Shaping a nanobody to the surface of YffB

The surface this nanobody covers on YffB, a protein from Pseudomonadota, consists of a short strand, nearby loops and parts of two helices. It mixes hydrophobic side chains and exposed backbone with acidic and basic groups. Every structure and every verdict on binding here comes from computation, not from experiment.

Target sequence: MSVTLYGIKNCSTMKKAFDWCEERGIEYAFHDYQKLGVPRERLVLWCQAVGWKTLVNTKGTTYRKLSPEQQEITTQSKAVALMLEYPSLIKRPVVEAEGQLLVGFDPALFASFVK

Starting nanobody: QVQLQESGGGLVQAGGSLRLSCAASGHTSSIKAMGWFRQAPGKEREFVGAIFLRNGRTSYADSVKDRFTISRDNAKNTVYLEMNNLKPEDTAVYYCAADDVNNLGYEDPKIYDYWGQGTQVTVSS

Co-folded model of the target and the binder:
Amino acid sequence: MSVTLYGIKNCSTMKKAFDWCEERGIEYAFHDYQKLGVPRERLVLWCQAVGWKTLVNTKGTTYRKLSPEQQEITTQSKAVALMLEYPSLIKRPVVEAEGQLLVGFDPALFASFVK
Amino acid sequence: QVQLQESGGGLVQAGGSLRLSCAASGHTSSIKAMGWFRQAPGKEREFVGAIFLRNGRTSYADSVKDRFTISRDNAKNTVYLEMNNLKPEDTAVYYCAADDVNNLGYEDPKIYDYWGQGTQVTVSS
């Protein structure tokens, strides 16, 4: 079984996800947006699968610092452009396992998702 | 806060062998993977090989496969690069690097946050 976590390394939610996997001996690979870039093609597929409103973090400081024009996200194309420019806008982690996708970290949900 | 120090470099004749060491100190329990890279003058830093510390699995660049072996000594927090059948093309500064999360793209030097100072390997023809 292959688990891939996407996000930003120095984030408390990501640390919880890493620790959870390590404590249970679950092997994972990590895609660090800041080092490897946001994977555009996968981001588009994620938006198609779960919707861009599910992926965009509108509750954080990054969103609050956007201009009023940027904050008005009405299309997938605009959401993708913003998330590519500001990876912190992508809710984290994004988790891929066995062809399935989970957005965010909830220990109970994460346990059922990765077994 | 991980510090890495390479050693074991030097001058060797083509066909010879060398073993490089990378000693880790500081918060060594956080290390998930170690990589070896090399850089010849005027070239970009090139992947040589990696070891994944949870399971001991190794991966190598095609150019060094079957000639180089990465191993470790758990008691000493040290990894080794055993280089056999050395060629003049192997002449470079060799660096070890450490990754404290199991990043994808382990062949890319930019995923590693911790680096040693490098050790010179020169292979004479």
């Amino acid at each position: 079984m292959s688990v891939t976590l996407y996000g930003i390394k120095n984030c408390s939610t990501m640390k919880k996800a890493f620790d959870w996997c390590e404590e249970r001996g679950i092997e994972y690979a990590f895609h660090d947006y800041q080092k490897l870039g946001v994977p555009r093609e996968r981001l588009v597929l994620w938006c198609q699968a779960v919707g861009w409103k599910t992926l965009v973090n509108t509750k954080g400081t990054t969103y609050r610092k956007l201009s009023p024009e940027q904050q008005e996200i009405t299309t997938q194309s605009k959401a993708v452009a913003l998330m590519l420019e500001y990876p912190s806008l992508i809710k984290r982690p994004v988790v891929e396992a066995e062809g399935q996708l989970l957005v965010g970290f909830d220990p109970a949900l994460f346990a059922s998702f990765v077994k | 806060q991980v510090q890495l120090q390479e050693s074991g470099g030097g001058l060797v004749q083509a066909g010879g062998s060398l073993r490089l060491s990378c000693a880790a100190s500081g918060h060594t329990s956080s290390i998930k993977a170690m990589g070896w890279f090399r850089q010849a003058p005027g070239k970009e830093r090139e992947f040589v090989g990696a070891i994944f510390l949870r399971n001991g699995r190794t991966s190598y660049a095609d150019s060094v496969k079957d000639r180089f072996t990465i191993s470790r000594d758990n008691a000493k927090n040290t990894v080794y690069l055993e280089m056999n059948n050395l060629k003049p093309e192997d002449t470079a500064v060799y660096y070890c690097a450490a990754d404290d999360v199991n990043n994808l793209g382990y062949e890319d030097p930019k995923i590693y946050d911790y680096w040693g100072q490098g050790t010179q390997v020169t292979v004479s023809s």

Residues are numbered sequentially along each chain, without an antibody numbering scheme. At the start, the binder's CDR3 loop lies along the target's strand at A29, F30 and H31 and reaches target K9, K35 and L36, while CDR1 and CDR2 meet target E22, G25 and E27. Each round makes one or two swaps in the baseline, the best binder so far, and is compared with it.

1. R54I in CDR2 and N102S in CDR3 together are predicted to improve binding. R54 rested against target G25 and N102 hydrogen-bonded to the backbone of target Y28 and F30; I54 only grazes target E22, and S102 grazes E22 and Y28. The pose shifts, and binder L104 trades its backbone bond with target F30 for one with Y28. Some packing on target H31 and L36 is lost, but binder V101 gains target Y28, and binder R57 and D99 form salt bridges with target E27 and K9, respectively. These new pairings may explain the gain, though neither swap can be credited alone. Both enter the baseline.

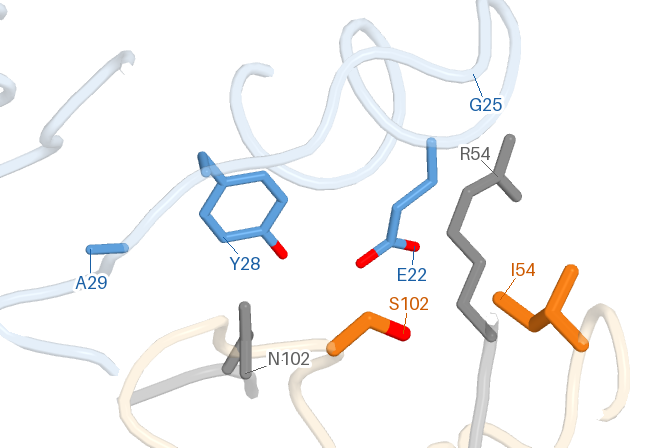
R54I and N102S near target E22, G25, Y28 and A29, with old side chains in gray, new ones in orange and target residues in blue. The close-ups each come from a single predicted structure, whose polar contacts are dashed; only those that persist from model to model count as bonds in the text.

2. With L104Y and I111G in CDR3, the modelled interaction gets much weaker, and no reliable pose emerges. L104 lay against target E27, Y28 and A29, and the backbone of I111 bonded to target K35. Tyrosine adds bulk and glycine adds flexibility, so either might unsettle the loop. The baseline stays.

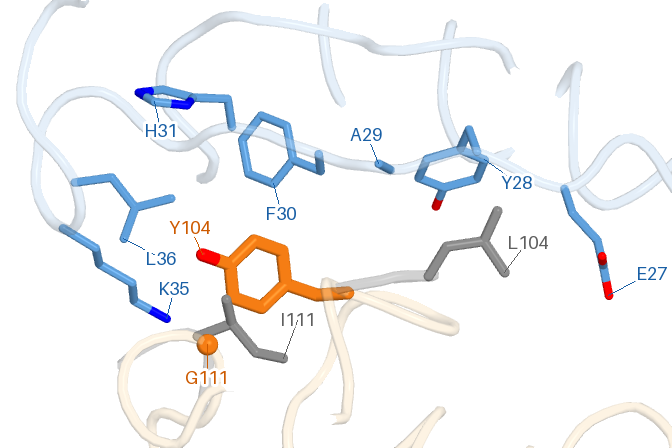
L104Y and I111G, laid onto the earlier pose, near target E27 to H31, K35 and L36.

3. S102D is expected to reduce affinity sharply. Serine lightly touched target E22 and Y28, whereas the aspartate variant cannot be placed on the target with confidence. Repulsion between the new carboxylate and target E22 is a plausible cause, and serine is kept.

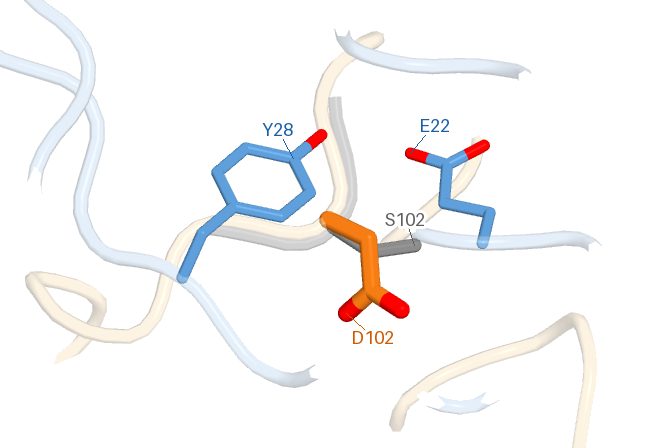
S102D beside target E22 and Y28.

4. N103D, in CDR3, is predicted to impair binding severely and leaves the pose uncertain. Asparagine packed against target F30 and hydrogen-bonded to its backbone. Aspartate is nearly the same shape, but it carries a charge and lacks a side-chain hydrogen donor, which probably suits this spot poorly. N103 remains.

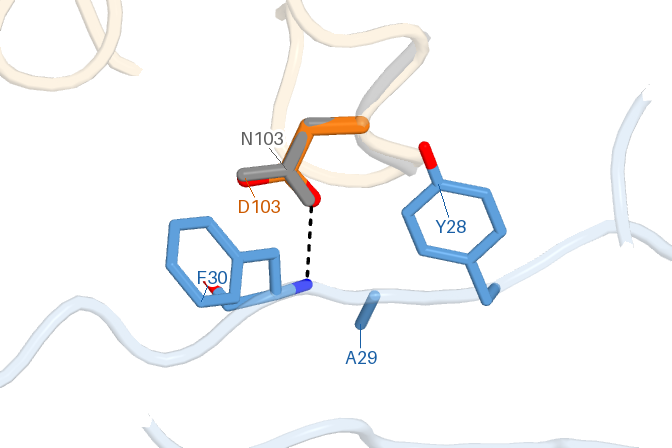
N103D beside target Y28, A29 and F30.

5. G105Y, also in CDR3, is expected to enhance affinity greatly. Glycine made no lasting contact, while tyrosine lies against target A29, F30, H31 and L36. Its broad ring appears to cover surface that was unused, spanning the strand and the neighbouring helix. Y105 joins the baseline.

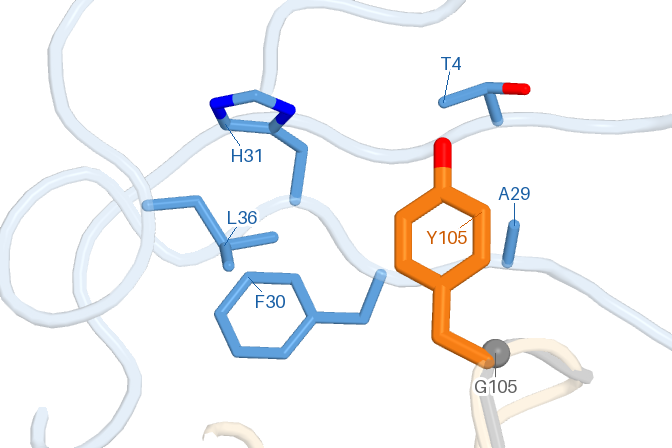
G105Y among target T4, A29, F30, H31 and L36.

6. With A33L in CDR1, the modelled interaction gets stronger. Neither alanine nor leucine makes a steady contact with the target, so the contacts do not explain the result. The larger side chain might support the binding loops from within the nanobody. L33 is carried forward.

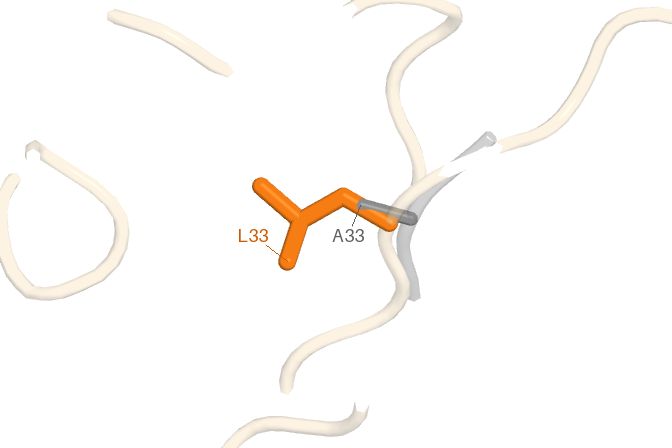
A33L, with no target residue close enough to be drawn.

7. Y105D is predicted to impair binding greatly. In place of the ring's broad contact, aspartate just brushes target A29 and F30. Binder N103 picks up target A29, but binder I54 loses the packing it has by now acquired on target E22. A short, charged side chain seems a poor cover for this largely nonpolar patch, and tyrosine stays.

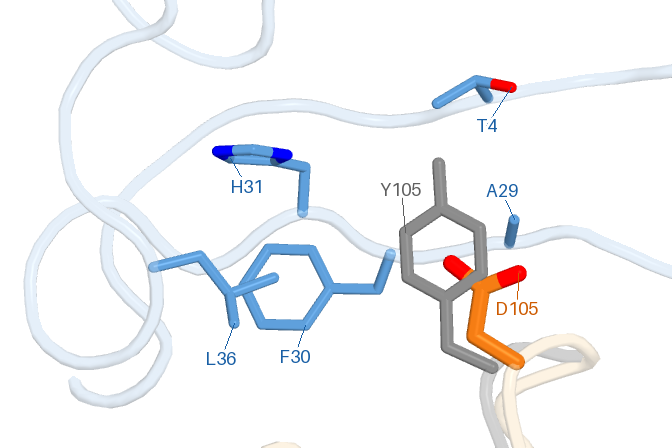
Y105D among target T4, A29, F30, H31 and L36.

8. When L104T is combined with Y112R in CDR3, the modelled interaction gets far weaker. Threonine keeps the backbone bond with target Y28 and adds hydrogen bonds to the backbone of Y28 and A29, but no longer packs on A29. Y112 skimmed target K35, and R112 bonds to it through its own backbone. Meanwhile, binder D99 loses its salt bridge with target K9, and binder K110 leaves target L36. The added bonds apparently do not repay these losses, and arginine may be unwelcome near the target's lysines. Neither swap is kept.

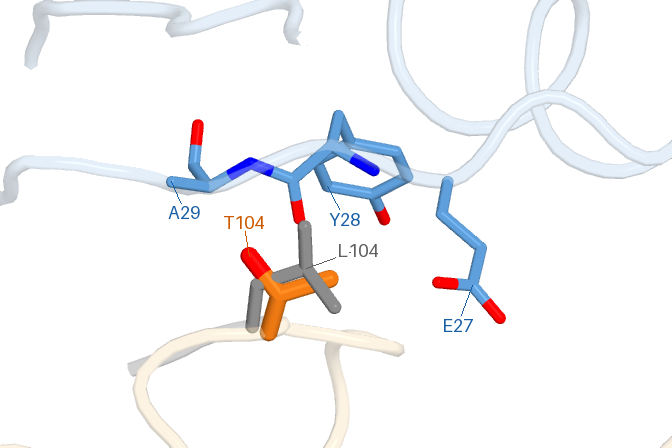
L104T beside target E27, Y28 and A29.

9. S102M with Y105Q is expected to reduce affinity substantially. In the present baseline, S102 hydrogen-bonds to target E22 and, through its backbone, to Y28; methionine retains only packing on E22. Glutamine reaches just target A29, giving up F30, H31 and L36, and binder I54 loses target E22. Either the lost bonds or the missing ring could account for the decline, and the baseline stands.

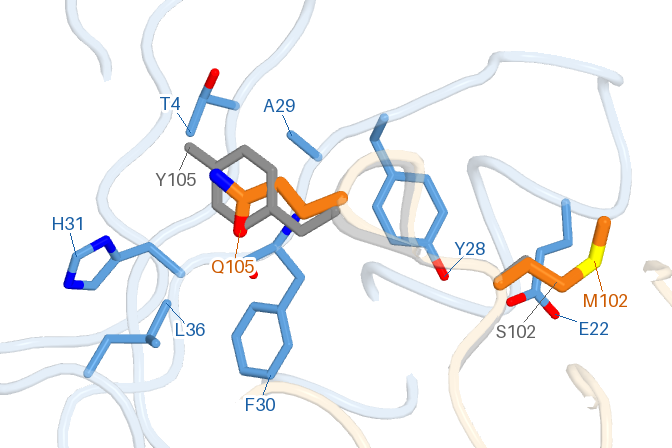
S102M and Y105Q near target E22, Y28 to H31 and L36.

10. The CDR3 pair D108N and Y112D is predicted to impair binding heavily, and the model finds no dependable pose. D108 had only a glancing contact with target L36, as did Y112 with target K35. Such light contacts do not explain the result, so one or both residues may help shape the loop. Both swaps are dropped.

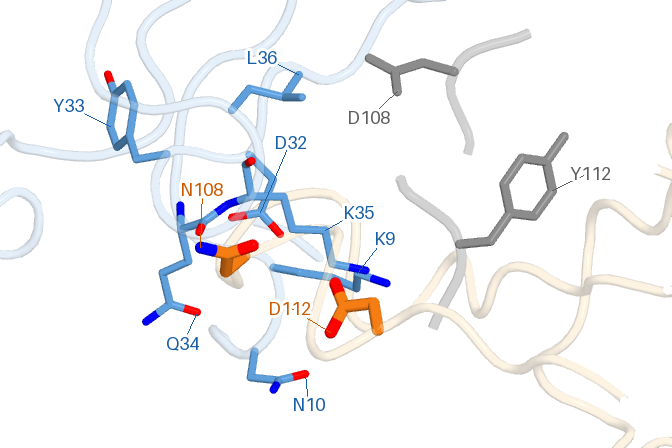
D108N and Y112D, laid onto the earlier pose, near target K9, N10 and D32 to L36.

11. With S102F and N103S, the modelled interaction gets much weaker. Phenylalanine lies against target E27 and Y28 but gives up both of S102's hydrogen bonds. Serine at 103 still bonds to the backbone of target F30 but no longer packs against that residue. A new contact between binder F52 and target E27 does not appear to compensate. The baseline is unchanged.

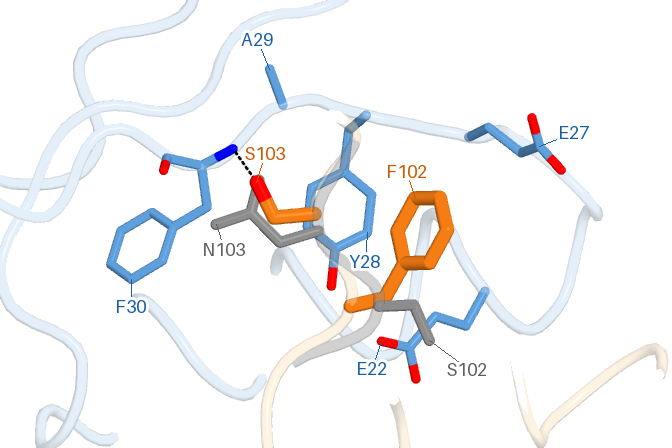
S102F and N103S near target E22 and E27 to F30.

12. K110Y, in CDR3, is expected to reduce affinity. Lysine packed against target L36, whereas tyrosine makes only faint contact with K35 and L36. Lysine's flexible hydrocarbon stem probably settles against the leucine more easily than a rigid ring does. K110 is retained.

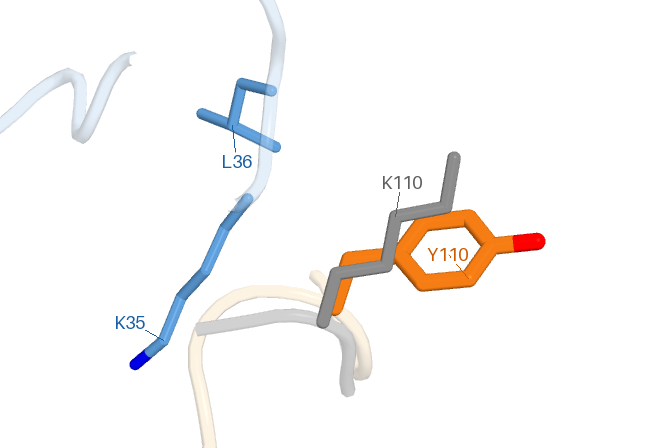
K110Y beside target K35 and L36.

13. S102T is predicted to impair binding. Threonine preserves the packing and hydrogen bond with target E22, and it still bonds to target Y28, though no longer through its own backbone. The contacts change too little to give a clear explanation; the extra methyl group may disturb the local fit. Serine stays.

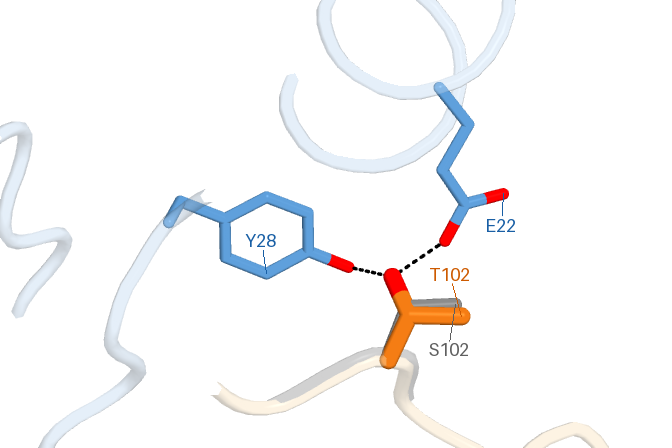
S102T beside target E22 and Y28.

14. With Y105W and D108E, the modelled interaction gets weaker. Tryptophan keeps all of tyrosine's partners and adds target T4, and binder N103 gains target A29. E108 loses the light touch that D108 had on target L36. The larger ring may fit less well, or the longer acid may disturb the loop, but the pair does not separate these possibilities. Neither is adopted.

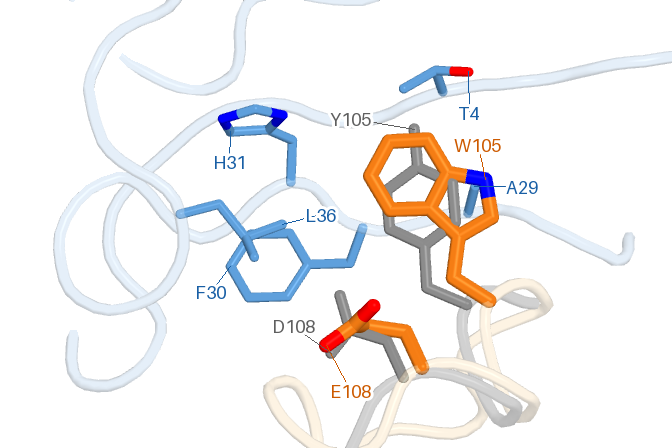
Y105W and D108E, with target T4, A29, F30, H31 and L36.

15. D100T and L104H in CDR3 leave predicted binding about the same. T100 only brushes target K9, where D100 formed a salt bridge. H104 keeps the backbone bond with target Y28 and the packing on A29, but sheds packing on E27 and Y28. Binder D99 and D113 also pair with target K9, which may make D100 dispensable, although the two swaps could offset each other. The baseline is retained.

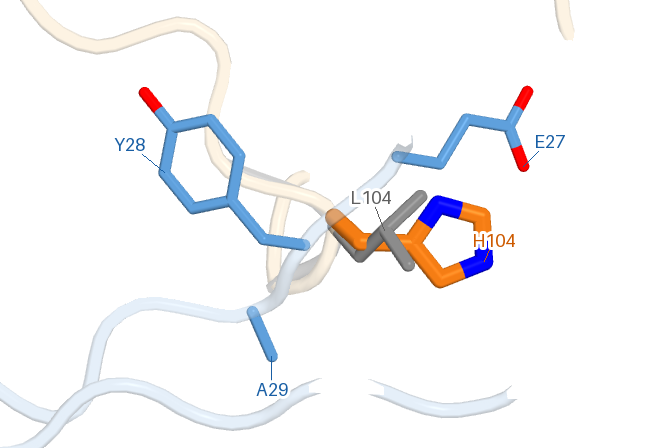
L104H beside target E27, Y28 and A29.

16. K32Y, in CDR1, is expected to reduce affinity. Lysine formed salt bridges with target D19 and E22 on the helix. Tyrosine still lies against E22 but cannot pair with either charge, and binder I54 also loses its contact with target E22. This acidic patch seems to prefer a positive partner, so K32 stays.

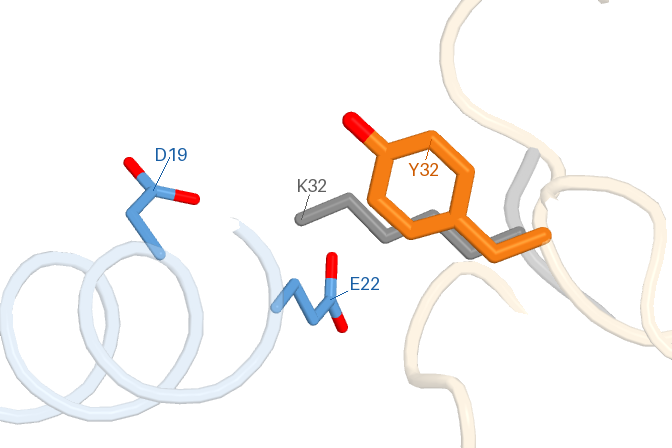
K32Y beside target D19 and E22.

17. D113N, in CDR3, is predicted to impair binding. Aspartate formed salt bridges with both target K9 and K35, while asparagine makes only a hydrogen bond to K35. Because the two side chains are so alike in size, the lost charge is the likely cause. D113 is kept.

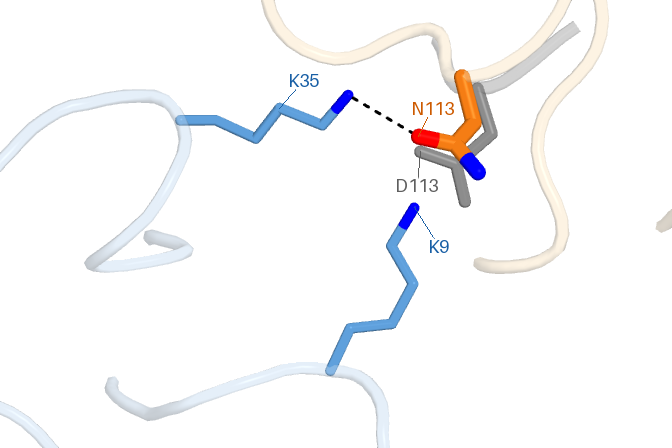
D113N beside target K9 and K35.

18. With L104M, the modelled interaction is essentially unchanged. Methionine reproduces leucine's packing on target E27, Y28 and A29 and its backbone bond with Y28. Either hydrophobic side chain appears adequate here, and leucine remains in the baseline.

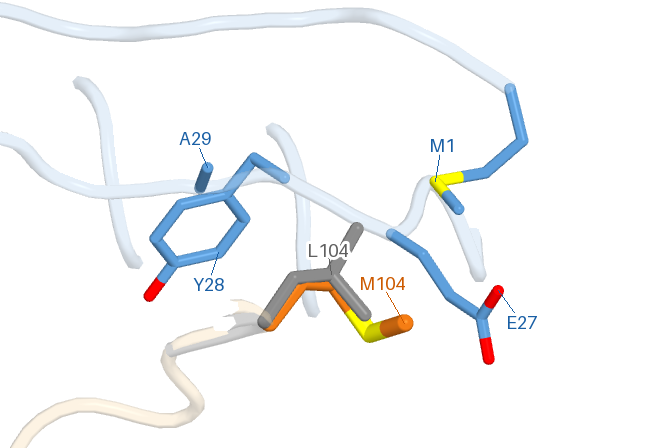
L104M near target M1, E27, Y28 and A29.

19. D113H is expected to reduce affinity markedly. Both salt bridges disappear, and histidine only skims target K9 and K35. Like asparagine, it lacks the negative charge, but it also makes no hydrogen bond to K35, which may explain the larger loss. Aspartate stays.

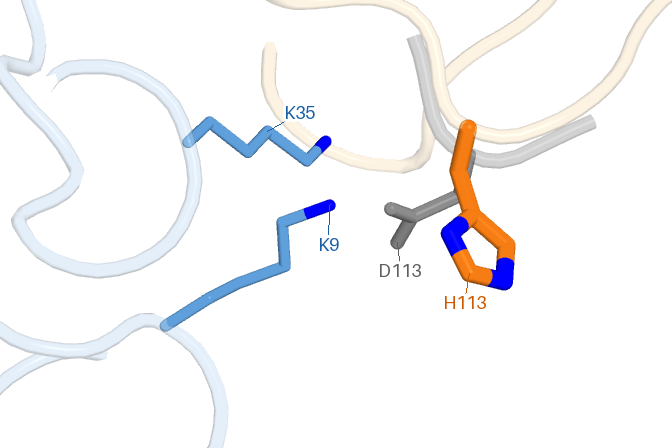
D113H beside target K9 and K35.

The best design overall is the baseline reached in round 6, carrying A33L, R54I, N102S and G105Y. It is predicted to bind far more strongly than the starting nanobody, and its interface is modelled with confidence.

Final nanobody: QVQLQESGGGLVQAGGSLRLSCAASGHTSSIKLMGWFRQAPGKEREFVGAIFLINGRTSYADSVKDRFTISRDNAKNTVYLEMNNLKPEDTAVYYCAADDVSNLYYEDPKIYDYWGQGTQVTVSS

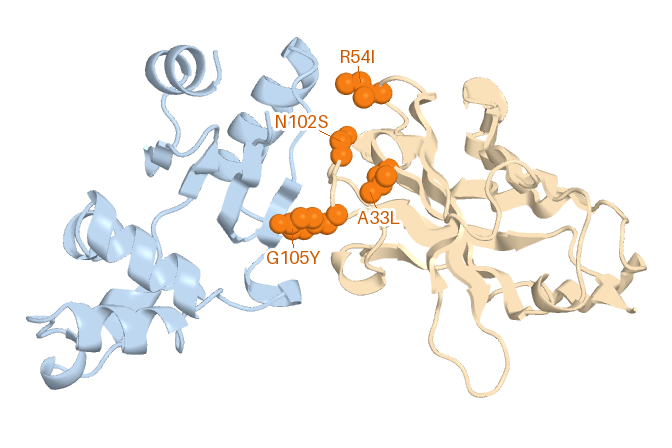
The whole final complex, with the target in pale blue, the binder in pale orange and side chains that differ from the start as orange spheres.

Against this target, the predictions favor a CDR3 that follows the strand closely. Binder V101 packs among target K9, F18, Y28 and F30. Position 102 does best with a small, neutral serine beside target E22, and 103 with asparagine at target F30. Position 104 bonds through its backbone to target Y28 and accepts leucine or methionine. Position 105 favors tyrosine across target A29, F30, H31 and L36, with binder K110 and I111 also resting on L36.

Around this core, the predictions favor complementary charges: binder K32 facing target D19 and E22, R57 facing target E27, and D113 between target K9 and K35, supported at K9 by binder D99 and D100. Leucine is preferred to alanine at binder position 33, despite making no steady contact. The changes to avoid are aspartate at binder 102, 103 or 105, larger side chains at 102, tyrosine at 110, and loss of the charge at 32 or 113.